Researcher: The target is an Asp23/Gls24 family envelope stress response protein from Bacillaceae.

Target sequence: MDSQQILPLGMLCIAERTVTELVDMAIDEVPGVSKVVSKILEPFRRKRRKGIWIEEKEKGLVIHVNVIICNTTAILPTCITVQERIKECIESVIGLPVQSVCIRVEQLIKAYPS

Starting minibinder: SPPENIADYEFYVDPEDKIPSEEEEQEMIETMEELADLLRAEAEPLEMEMSVETNADGRKYVILRVRVDKANVNQ

Modeller: All the structures and binding effects discussed here are computed predictions, not laboratory measurements.

Researcher: What does F11V do to the binder?

Modeller: Predicted affinity decreases sharply. F11, on the binder's first strand, rests against target I75, C79 and V105. With valine, no reliable binding pose emerges, probably because it is too short to fill that hydrophobic patch.

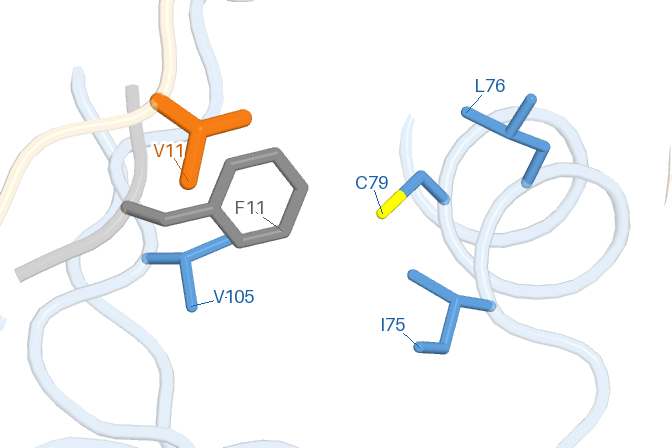
F11V, with the old side chain in gray, the new one in orange, and target I75, L76, C79 and V105 in blue. In every panel, a dashed line is a polar contact in that particular model; the text follows the consensus of the predictions, so the two can differ.

Researcher: What about D57N?

Modeller: It is predicted to be neutral. The pose shifts, but neither side chain at this binder loop position makes lasting contact with the target. The starting design stays.

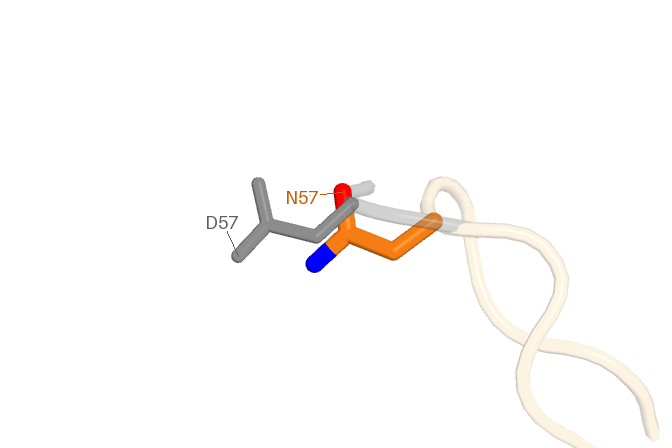
D57N, with no target residue near enough to be drawn.

Researcher: And F11S?

Modeller: This mutant badly underperforms in silico and has no dependable pose. Small, polar serine presumably cannot replace the ring against target I75, C79 and V105.

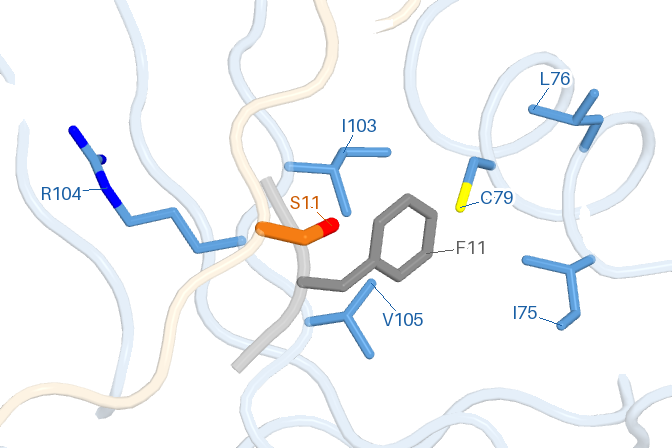
F11S beside target I75, L76, C79 and V105.

Researcher: How does E10L/V68M fare?

Modeller: The pair is predicted to be strongly deleterious. Binder E10 pairs its backbone with target V105, while binder V68, on the third strand, only grazes target L76. The mutant cannot be placed with confidence, and the damage cannot be assigned to either mutation alone.

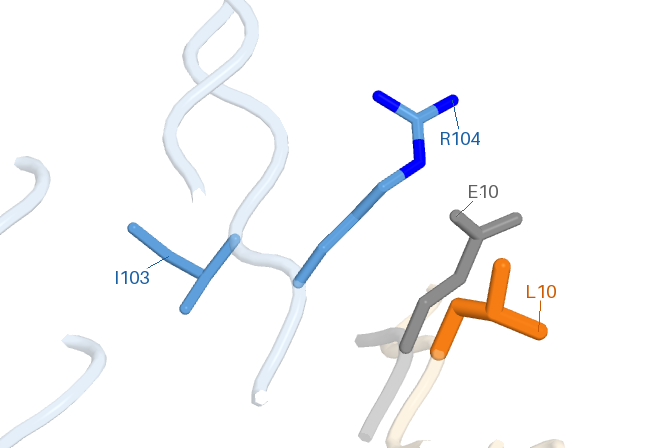
E10L beside target I103 and R104.

Researcher: What happens with E42I?

Modeller: Predicted affinity falls steeply. E42, on the binder's first helix, hydrogen-bonds to the backbone of target A74, I75 and L76, where a helix begins. A carboxylate suits the exposed amides at such a helix end. Isoleucine cannot make those bonds, which may be why no convincing pose remains.

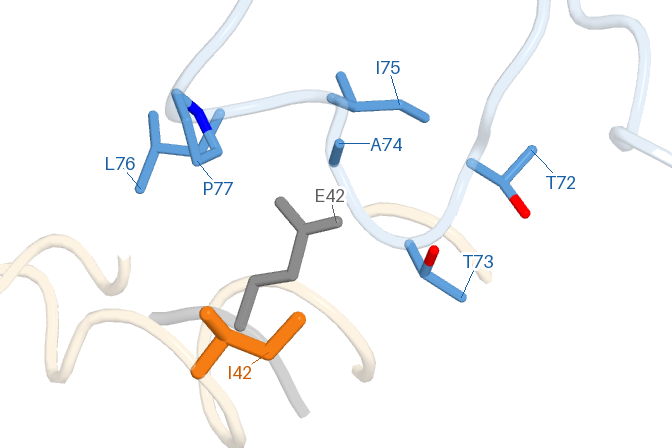
E42I with target residues T72 through P77.

Researcher: Does E34D change anything?

Modeller: Predicted affinity is essentially unchanged. E34, on the binder's first helix, only brushes target K110, and the shorter aspartate makes no stable contact, so little seems to be at stake.

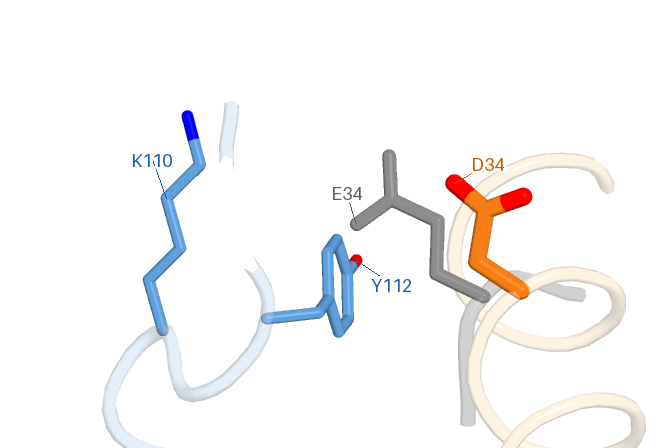
E34D near target K110 and Y112.

Researcher: What about Y9F/L35I?

Modeller: It outperforms the starting design in silico and becomes the best design so far. On the binder's first strand, Y9 lies against target L76, C79 and Q83 and hydrogen-bonds to Q83. F9 gives up that bond but also reaches target I80 and I103. On the binder's helix, I35 meets target L108, as leucine does.

The pose shifts too, adding a backbone hydrogen bond from binder D8 to target Q83 and a salt bridge from binder K70 to target E84. This reseating may explain the gain, but neither mutation can be credited alone.

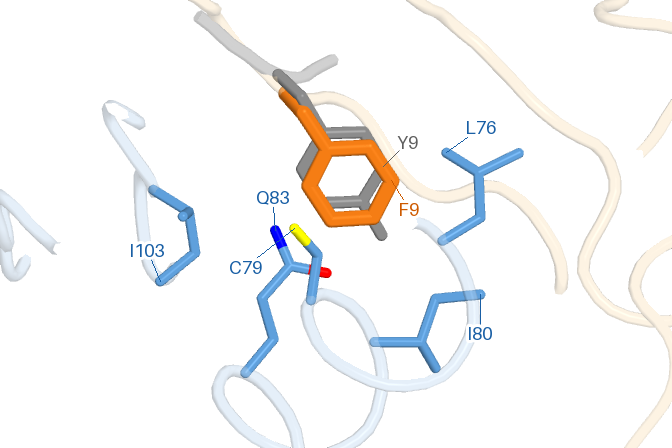
Y9F among target L76, C79, I80, Q83 and I103.

Researcher: With those carried forward, what does L38F do?

Modeller: It is predicted to be deleterious. Both side chains reach from the binder's helix to target I75, so the contacts do not explain the loss. The bulkier ring may simply fit less well.

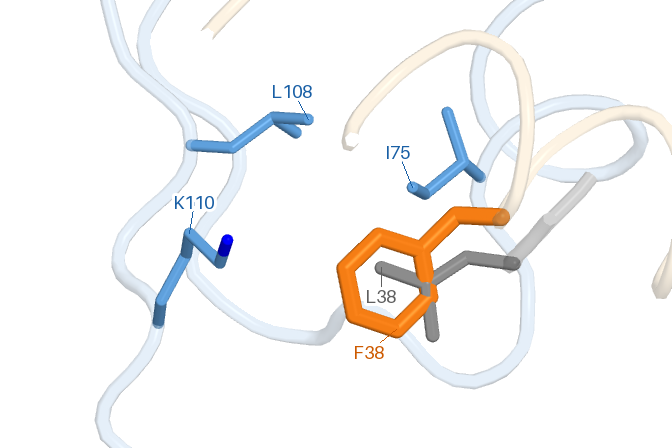
L38F near target I75, L108 and K110.

Researcher: And D14L?

Modeller: Predicted affinity increases, and the mutation is kept. In the Y9F/L35I design, binder loop residue D14 has no consistent partner, whereas leucine settles against target I40, L41 and E106. The benefit plausibly comes from covering hydrophobic surface and removing a negative charge near E106. It comes despite binder F9 losing target I103 and binder V73 losing target L76.

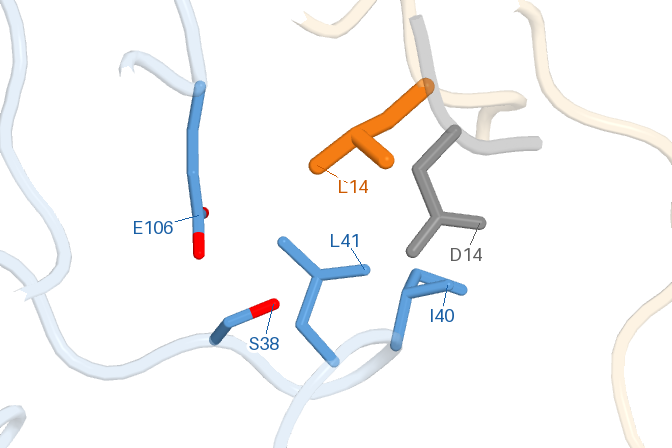
D14L with target S38, I40, L41 and E106.

Researcher: How does F11Y compare?

Modeller: It underperforms the best design so far in silico. Tyrosine keeps target I75 and V105 but trades L76 for C79, while binder V73 regains target L76. The added hydroxyl may be poorly accommodated in such nonpolar surroundings.

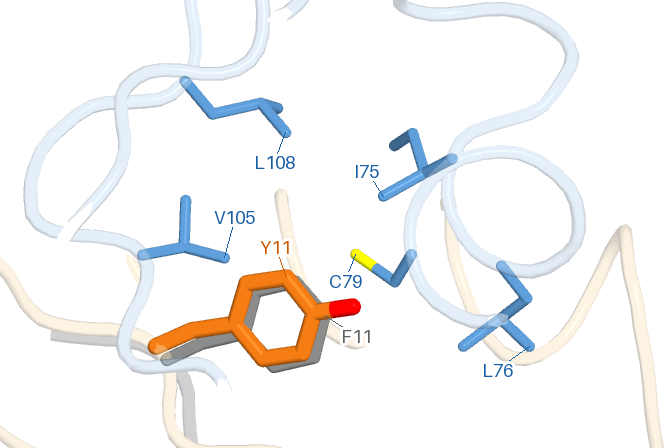
F11Y among target I75, L76, C79, V105 and L108.

Researcher: What does E42M do?

Modeller: Predicted affinity decreases. Methionine lies along target T73, A74, I75 and L76 but lacks glutamate's hydrogen bonds to the backbone. Broader packing apparently does not make up for them.

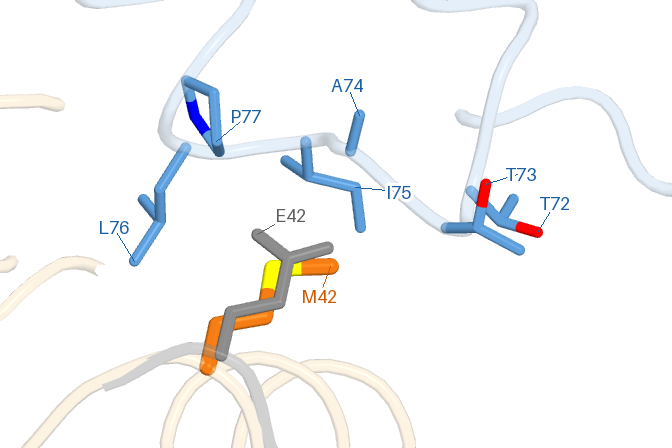
E42M with target residues T72 through P77.

Researcher: What about the reversion F9Y?

Modeller: It comes out neutral in silico, so F9 stays. Tyrosine recovers its hydrogen bond to target Q83 and loses target I80. Binder N55 gains a bond to the backbone of target I40, while the binder's D8 hydrogen bond and K70 salt bridge disappear. These changes may offset each other, and they caution against crediting the earlier gain to F9 alone.

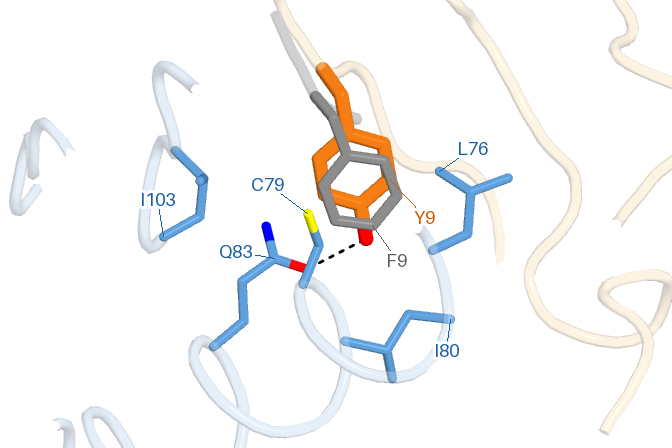
F9Y among target L76, C79, I80, Q83 and I103.

Researcher: And L39T?

Modeller: A large decrease in affinity is predicted. L39, on the binder's helix, covers target I75 and L76, but threonine reaches only L76. Losing hydrophobic contact with I75 is a likely cause, and threonine is also less suited to helices.

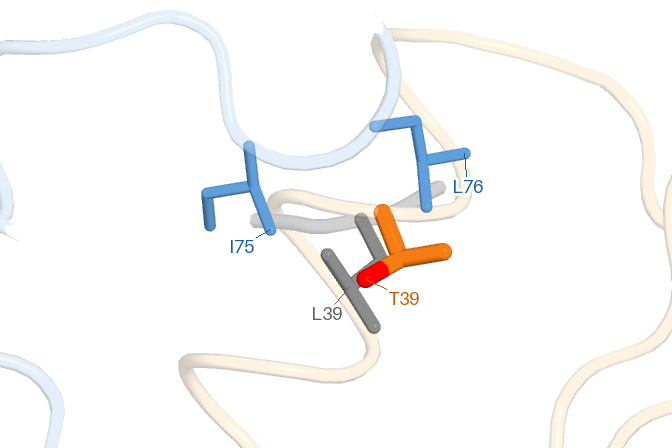
L39T beside target I75 and L76.

Researcher: How does D57N behave in the current background?

Modeller: Again, it is predicted to be neutral, and it is not adopted. Binder E10 picks up contact with target R104, but the mutated loop residue still has no regular partner on the target.

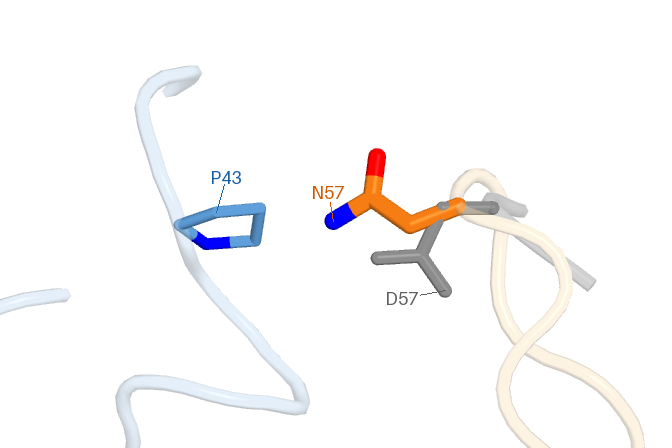
D57N near target P43.

Researcher: What happens with A7L/I35A?

Modeller: The mutant underperforms by a wide margin in silico. On the binder's first strand, A7 skims target I80 and Q83. Leucine sits against I80, but binder F9 loses its own contact there. Meanwhile, binder A35 hardly reaches target L108, which isoleucine covers. Competition for I80, a gap beside L108, or both could be responsible.

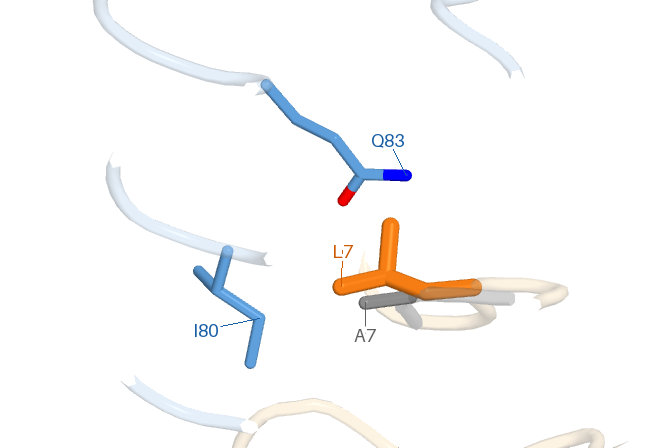
A7L beside target I80 and Q83.

Researcher: And E42S/K70N?

Modeller: Together they are predicted to be highly deleterious. Serine loses the bonds to the backbone of target A74, I75 and L76 and only grazes L76. Asparagine, in a binder loop, still meets target I80 but forfeits the salt bridge to E84. The other position 42 mutants suggest that losing glutamate matters, though this pair does not separate the effects.

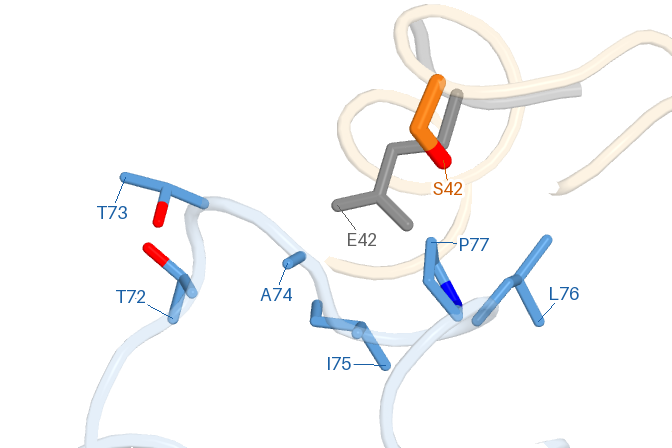
E42S with target residues T72 through P77.

Researcher: What about E42L?

Modeller: Predicted affinity drops markedly. Leucine makes only glancing contact with target T73 and I75. Like isoleucine and methionine, its side chain cannot stand in for the carboxylate, supporting the inference that this helix end needs a hydrogen-bonding cap.

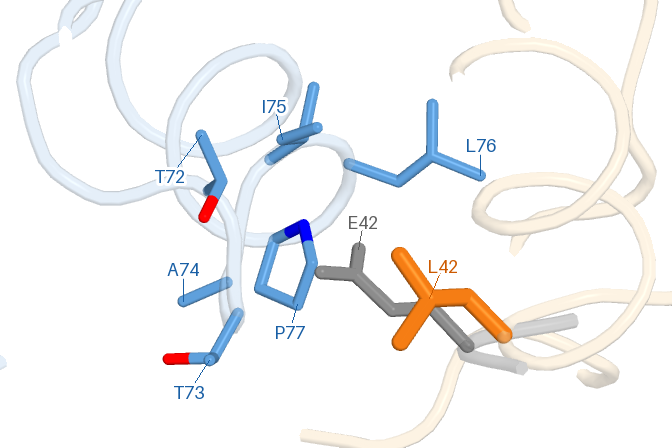
E42L with target residues T72 through P77.

Researcher: How does R59Y fare?

Modeller: It is predicted to be beneficial and joins the best design so far. R59, on the binder's third strand, scarcely reaches target I40. Tyrosine rests against it, and binder N55 gains a hydrogen bond to its backbone. An aromatic face probably suits this hydrophobic loop residue better than a flexible, charged chain.

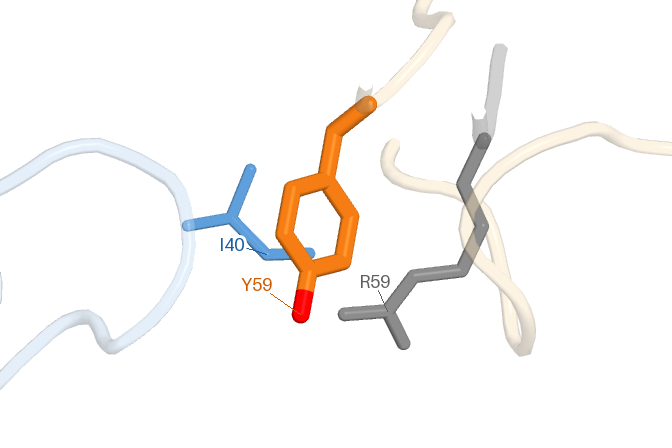
R59Y beside target I40.

Researcher: And D8W/Y59V?

Modeller: Predicted affinity decreases. On the binder's first strand, W8 retains the backbone hydrogen bond to target Q83 and adds contact with target C102, while binder V59 still meets target I40. The contacts offer no clear explanation, and either mutation could be at fault.

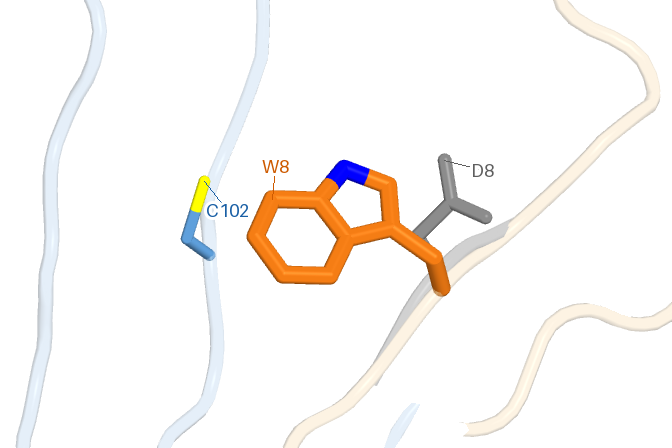
D8W beside target C102.

Researcher: Which design is best overall?

Modeller: The one carrying Y9F/D14L/L35I/R59Y, which far outperforms the starting design in silico and has a confidently predicted interface.

Its sequence is: SPPENIADFEFYVLPEDKIPSEEEEQEMIETMEEIADLLRAEAEPLEMEMSVETNADGYKYVILRVRVDKANVNQ

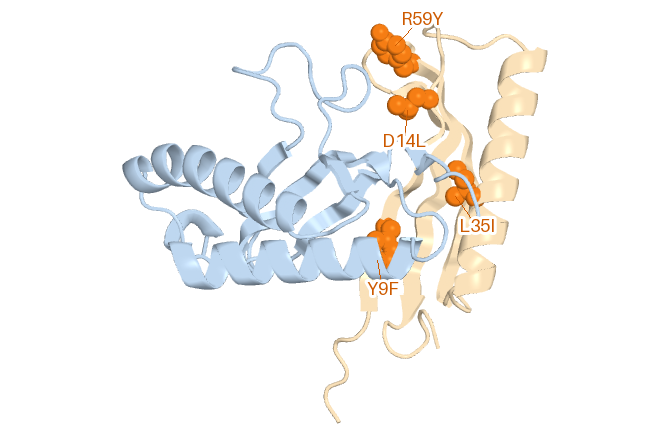
The final complex, with the target in pale blue, the binder in pale orange and the side chains changed by Y9F/D14L/L35I/R59Y as orange spheres.

Researcher: What does this target want from a binder?

Modeller: The predictions favor a strand that pairs with the backbone of target I103 and V105, here through binder E10 and Y12, alongside close hydrophobic packing on the target helix beginning at I75. On the binder, that means phenylalanine at 11, leucines at 38 and 39, and phenylalanine or tyrosine at 9, with glutamate at 42 to cap the target helix. They also favor binder L14 and Y59 against the target's I40 loop, while binder I35 supplies an aliphatic partner for target L108.

They argue against replacing binder E42, shrinking F11 or giving it a hydroxyl, putting threonine at 39, or putting phenylalanine at 38. Conservative changes at peripheral binder positions 34 and 57 make little predicted difference.